# Shaping a minibinder for a VOC domain-containing protein

The target is a VOC domain-containing protein: MDWKIELIHVPVSDVDRAKEFYERVGFHADHDQQVNDDLRFVQMTPPGSACSIAFGTGVGGSLQPGQQDTIQVVVPDADEALAHLRSAGVEAQGVDEQPWGRFVTFADPDGNAWTLQQLPAWSAGAGG

The starting minibinder is: GLGLTPDENGNISPKQFEKVIDIIKDAFEDPGVSEKEIEDLEDRLMELFRPNNRMQNFIRYLFRYFMKKRNQ

This is the structural model for those sequences.
């Protein structure tokens, strides 16, 4: 079996603000369509990811803006990720060193949480 | 057909993107279009835009959105 997470809905209160934020983080805007007065669909993809996020007016389910619990993303280098986020004006916390990885956390303007993990050398098959 | 000409990667022009939206909206707004015809349209659009997953996500979302509004 081969299952892949394709699309995650992110609850936001201000679509333009959220789009601008995720563009600063480095996401690509795949779609931004005002379908009708009640629906605007924005889809954005993190660099190098096959999975996308979606948000917009009329998009998503019952979550209130900011209620996304952390989504965890693997990155090649936590120090570089933290520096990038800070240079883009994102308030990010880290690097948090743990036996199972090195972590950077941040939130979008609504409080939706993100965790970036650099995998530990032993999980990448490093021979020593 | 539908008058849409995606390239080999499933990409279309902005003008054709607007046409996709109009095709879906018109189908749901026309009381003469049956539920079966709506399902057939969705299948046709999904097949037409195969290998473009991002376009398929958008199309699928629109069908679910309009179907939900119809059932309100």
């Amino acid at each position: 079996m081969d299952w892949k997470i394709e699309l995650i809905h992110v609850p936001v209160s201000d679509v333009d603000r959220a789009k601008e934020f995720y563009e600063r983080v480095g996401f690509h805007a795949d779609h931004d369509q005002q379908v009708n007065d009640d629906l605007r669909f924005v889809q954005m993809t993190p660099p190098g990811s096959a999975c996308s996020i979606a948000f917009g007016t009329g998009v998503g389910g019952s979550l209130q803006p900011g209620q996304q619990d952390t989504i965890q993303v693997v990155v090649p280098d936590a120090d570089e990720a933290l520096a990038h986020l800070r240079s883009a004006g994102v308030e990010a916390q880290g690097v948090d060193e743990q036996p199972w990885g090195r972590f950077v956390t941040f939130a979008d303007p609504d409080g939706n949480a993100w965790t970036l993990q650099q995998l530990p050398a032993w999980s990448a098959g490093a021979g020593g | 057909g539908l008058g849409l000409t995606p390239d080999e990667n499933g990409n279309i022009s902005p003008k054709q993107f607007e046409k996709v939206i109009d095709i879906i909206k018109d189908a749901f707004e026309d009381p003469g279009v049956s539920e079966k015809e709506i399902e057939d349209l969705e299948d046709r659009l999904m097949e037409l835009f195969r290998p473009n997953n991002r376009m398929q996500n958008f199309i699928r979302y629109l069908f679910r959105y309009f179907m939900k509004k119809r059932n309100q």

All the structures and effects described here come from computational predictions, judged at the binding interface, and none is measured.

## The contacts around target H31 and V35

What happens when the binder's first helix takes the substitution K25→Q? The variant ranks about the same as the starting design. K25 donates a hydrogen bond to the backbone of target V35, whereas glutamine finds no lasting partner, and binder I21 also loses touch with target Q33. Both contacts seem dispensable, and the start remains the incumbent, the design on which each variant is built until one outranks it.

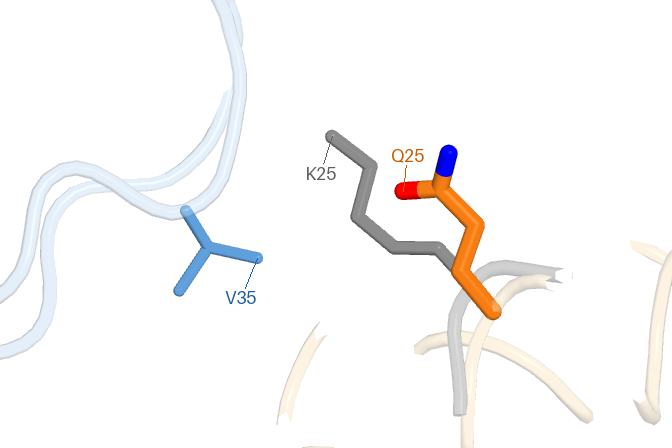
K25→Q beside target V35, with the old side chain in gray, the new one in orange and the target's residues in blue. In every panel, a dashed line is a polar contact in that particular model; the text follows the consensus of the predictions, so the two can differ.

Does M55→Q, in the binder's third helix, make a difference? It is predicted to be harmless, but brings no gain and is not kept. Methionine only grazes target H31, so there is probably little to lose, though the glutamine's position is uncertain.

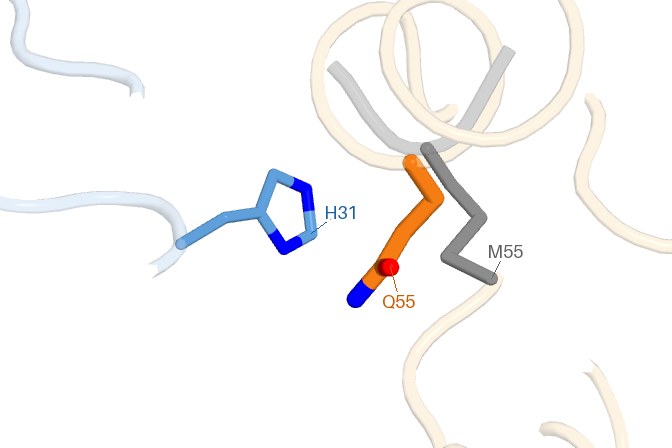
M55→Q near target H31.

What if the binder's lysine is cut back to a methyl group, with K25→A? The ranking hardly moves, and the incumbent stays. Alanine cannot make the hydrogen bond to target V35, while binder I21 gains a contact with that valine. Again, the lysine's bond appears to count for little.

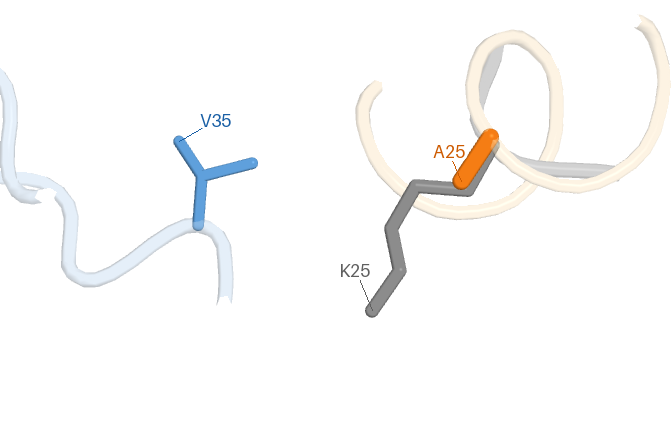
K25→A beside target V35.

How does the binder fare with F58→T and K69→H together? It is predicted to bind more weakly. The F58 ring lies against target H31, Q33, V35 and F41, whereas K69 only brushes target D38. Threonine is probably too small to cover the ring's patch, but neither new residue is placed reliably, and the pair's effects cannot be separated.

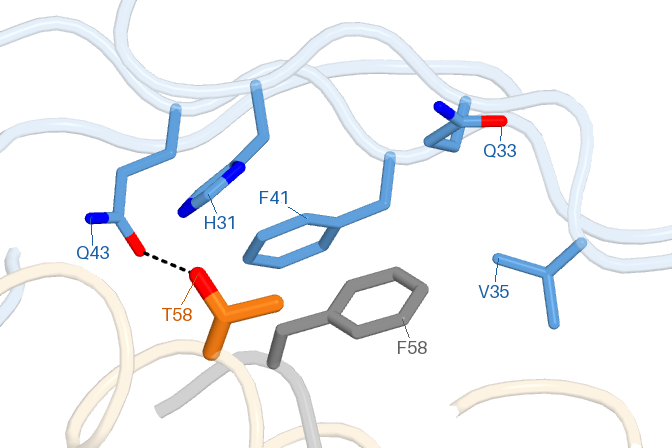
F58→T among target H31, Q33, V35 and F41.

## The site around target D30

What comes of pairing I21→N with R54→H in the binder? This variant ranks worse. I21 rests on target Q33. R54 forms a salt bridge with target D30, lies against Q43 and T45, and hydrogen-bonds through its own backbone to H31. Histidine is shorter and mostly uncharged, so it may forfeit the salt bridge, although both replacements are poorly defined and either could be responsible.

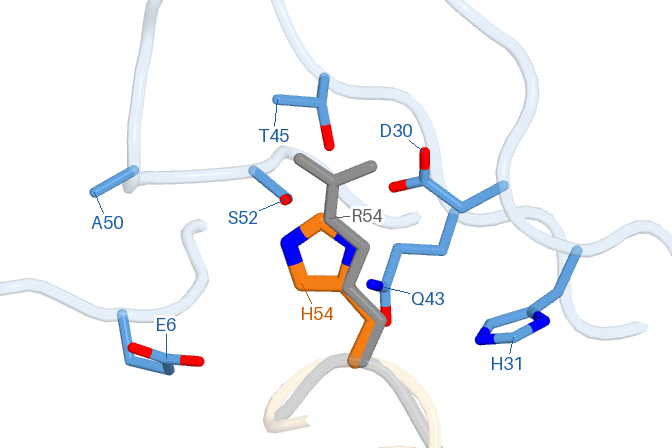
R54→H near target D30, H31, Q43 and T45.

And if the binder carries R54→N with Y61→L? The combination is predicted to be harmful. Asparagine lacks arginine's reach and charge. Leucine lacks the ring and hydroxyl with which Y61 contacts target H9, L39, F41 and V59 and bonds to the backbone of G58 and G60. Either loss could matter, and the model settles on a position for neither new side chain.

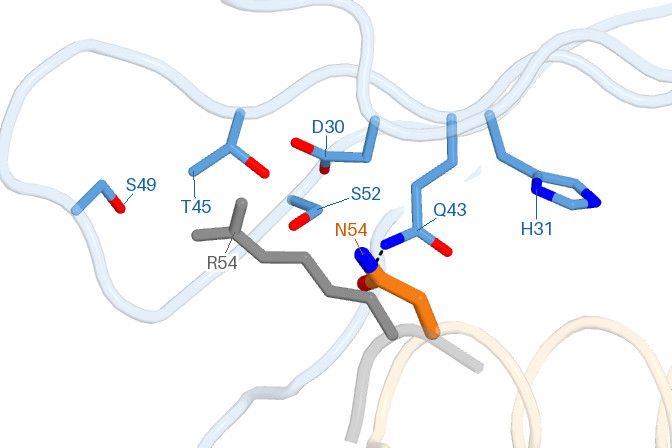
R54→N near target D30, H31, Q43 and T45.

What does R54→Y do on its own? The binder is predicted to bind more weakly, and this time the effect belongs to one position. Tyrosine has no dependable placement, and it offers bulk without a positive charge. That suggests the site favors a long cation able to pair with target D30.

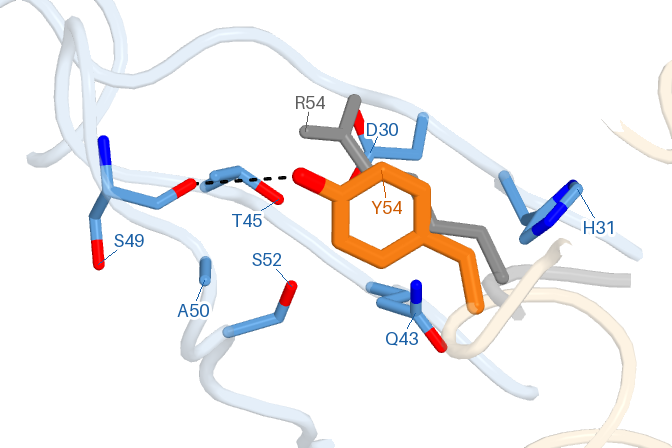
R54→Y near target D30, H31, Q43 and T45.

## The third helix along target V35, L39 and E6

How do N53→R and L62→Y act together on the binder? The variant ranks worse. N53 makes only glancing contact with target E6, while L62 sits against target V35. Tyrosine might crowd that nonpolar contact, but with both new residues uncertain in the model, the contacts leave the cause open.

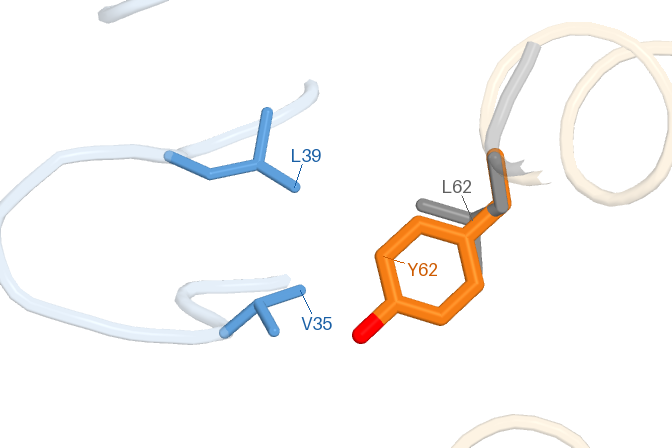
L62→Y beside target V35 and L39.

What about N57→G with Y65→N on the same helix? The pair is predicted to be harmful. Glycine removes the side chain that hydrogen-bonds to target E6, and asparagine replaces the ring resting on target L39. Glycine also tends to loosen helices. Neither replacement is located with confidence, so these remain possible explanations.

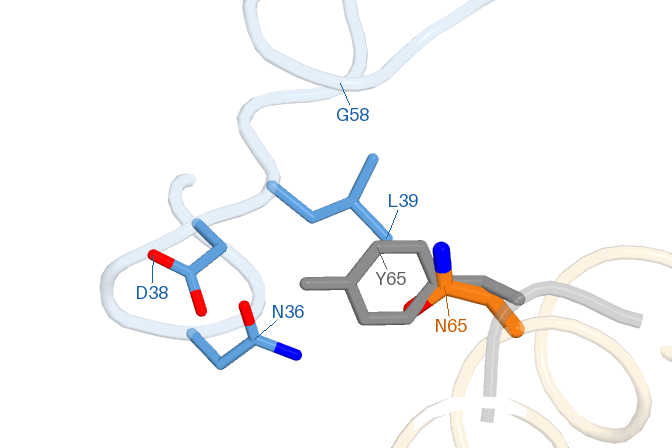
Y65→N near target N36, D38, L39 and G58.

Suppose the binder takes only N57→T: what then? It is predicted to bind far more tightly and becomes the incumbent. Threonine keeps the hydrogen bond and packing with target E6 and adds contacts with target L7 and Q43. Binder R60 also gains a salt bridge to E6, while binder Y61 gives up its bond to target G58 and its contact with V59. Threonine's hydroxyl and methyl groups plausibly suit a spot that is partly polar and partly greasy.

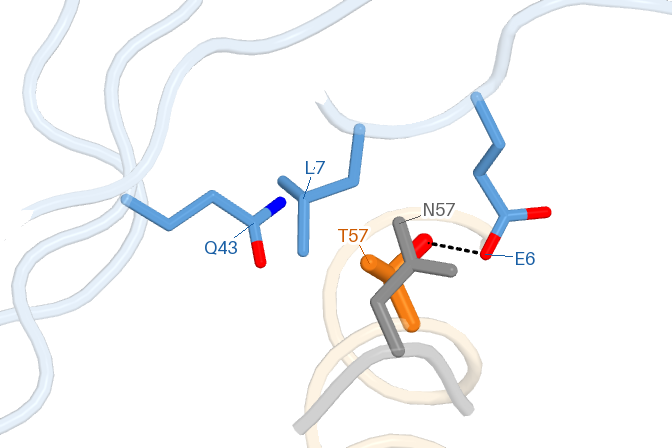
N57→T among target E6, L7 and Q43.

## The target strand from D30 to N36

With T57 in place, does K25→R change the binder's standing? The variant ranks about level with the incumbent and is set aside. Arginine keeps the charge but loses the bond to target V35, while binder Y65 gains one to target N36. Glutamine, alanine and arginine all point to a tolerant position.

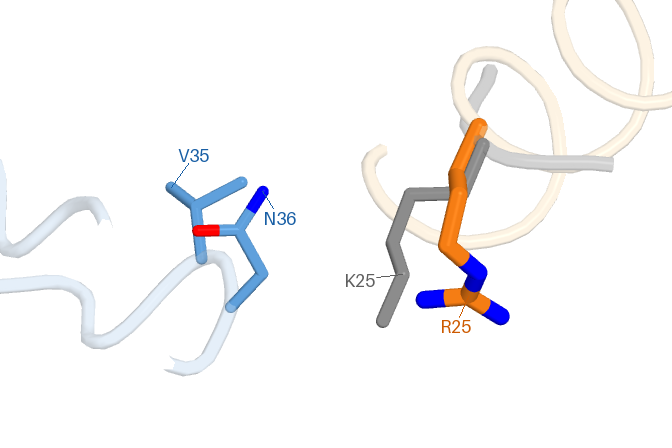
K25→R beside target V35 and N36.

How does R54→Y play out in the binder that carries T57? It is predicted to bind far more weakly. Here the arginine pairs with target D30 and hydrogen-bonds to target H31, T45 and the backbone of S49. Tyrosine again has no well-defined position and probably cannot reproduce this network.

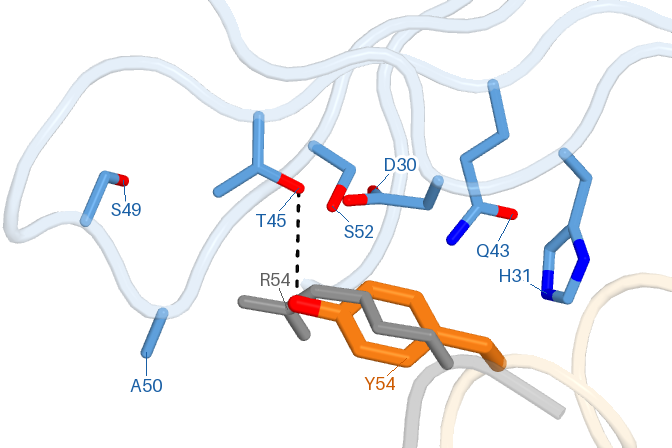
R54→Y near target D30, H31, T45 and S49.

What follows from combining E18→R and N53→Q in the binder? The variant ranks better, and both substitutions are carried forward. Neither old residue has a steady partner in the incumbent. Now R18 hydrogen-bonds to the backbone of target Q34 and V35, and Q53 to that of target A50. Binder Y65 also gains a bond to target N36, as binder K25 loses its bond to V35. The longer side chains seem to bring the target's backbone within reach, though neither can be credited alone.

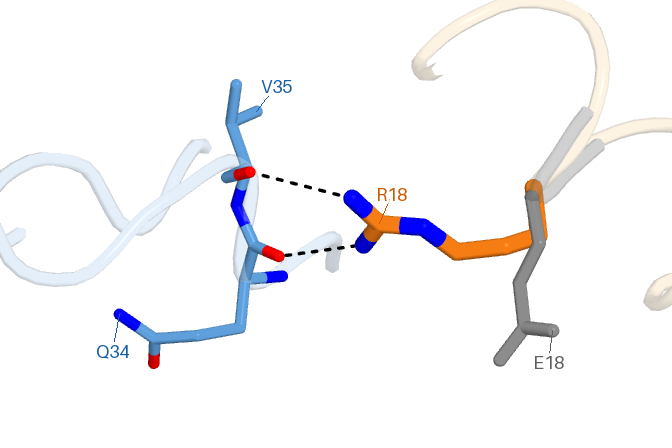
E18→R beside target Q34 and V35.

What does Y65→N do when it is the only change to this new incumbent? It is predicted to be harmful. Tyrosine lies against target L39 and bonds to N36, whereas asparagine merely skims target L39 and G58. Binder R54 also loses a backbone bond to target Q43. New contacts from binder T57 to target E6 and from binder Y61 to target H9 apparently do not make up for the missing ring.

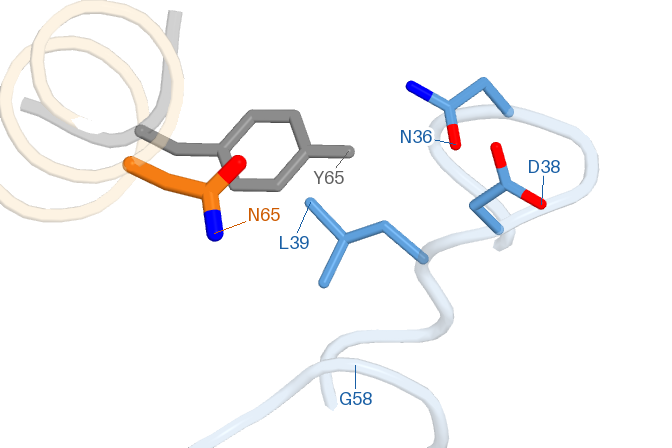
Y65→N near target N36, D38, L39 and G58.

## The side chains facing target E6 and Q33

What is the effect of R60→H in the binder? The variant ranks far worse. Arginine forms a salt bridge with target E6, while histidine holds no steady contact. Binder Q53 and T57 gain hydrogen bonds to E6, but T57 no longer nestles against it, and the bonds from binder R54 to target Q43 and binder Y65 to target N36 disappear. Neutral hydrogen bonds seem a poor exchange for the charge pair.

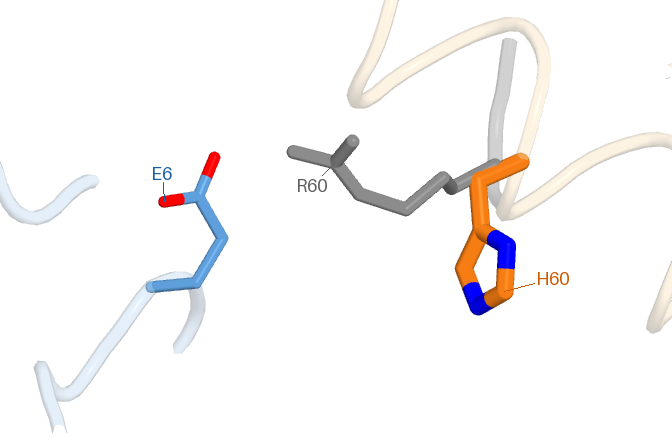
R60→H beside target E6.

How does the binder respond to F17→M in its first helix? It is predicted to bind more tightly, and the substitution is kept. Phenylalanine touches target H31 and Q33, methionine touches only Q33, and binder R54 loses its backbone bond to target Q43. The contacts do not explain the gain, though a flexible side chain may fit more comfortably than a rigid ring.

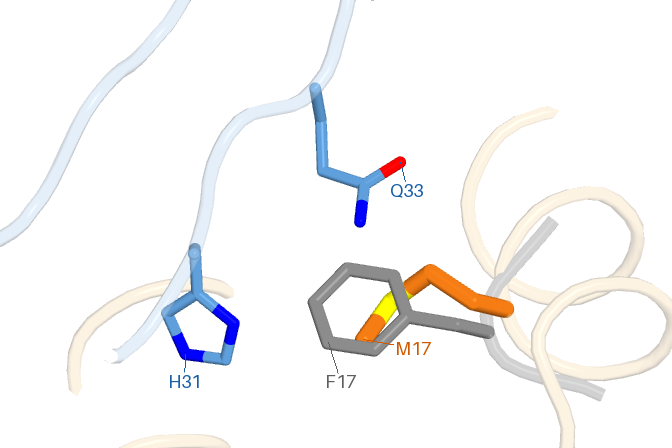
F17→M beside target H31 and Q33.

## The whole interface

The best design carries F17→M, E18→R, N53→Q and N57→T. It ranks far better than the start, and its interface is predicted with confidence.

Its sequence is: GLGLTPDENGNISPKQMRKVIDIIKDAFEDPGVSEKEIEDLEDRLMELFRPNQRMQTFIRYLFRYFMKKRNQ

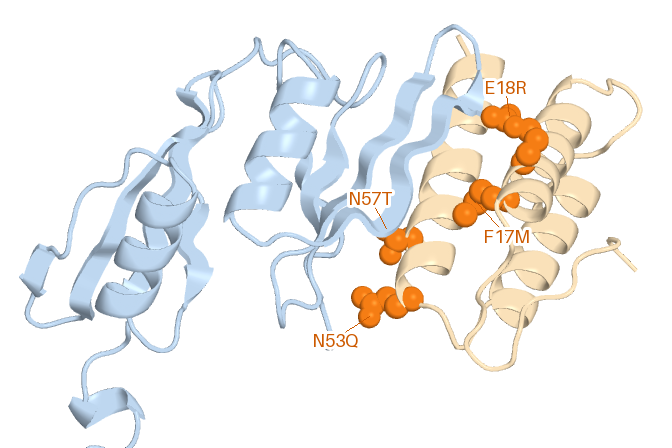
The final complex, with the target in pale blue, the binder in pale orange and the side chains that differ from the start as orange spheres.

The predictions favor arginines at binder positions 54 and 60, paired with target D30 and E6, and a threonine between them at 57, against target E6, L7 and Q43. They also favor tyrosine at 65, spanning target N36 and L39. Binder F58, Y61 and L62 cover the nonpolar surface of target V35, L39 and F41 and look worth keeping, although each is changed only alongside another residue. Binder I21 and F66 also touch V35, and binder K69 pairs with target D38, but their separate contributions are untested.

Around this core, the predictions prefer methionine to phenylalanine at binder position 17, and favor R18 and Q53 together as long hydrogen-bond donors to the target's backbone. Positions 25 and 55 tolerate the substitutions tried. The changes to avoid, on the computed evidence, are giving up the arginine at 54 or 60 and trading the ring at 65 for a short polar side chain.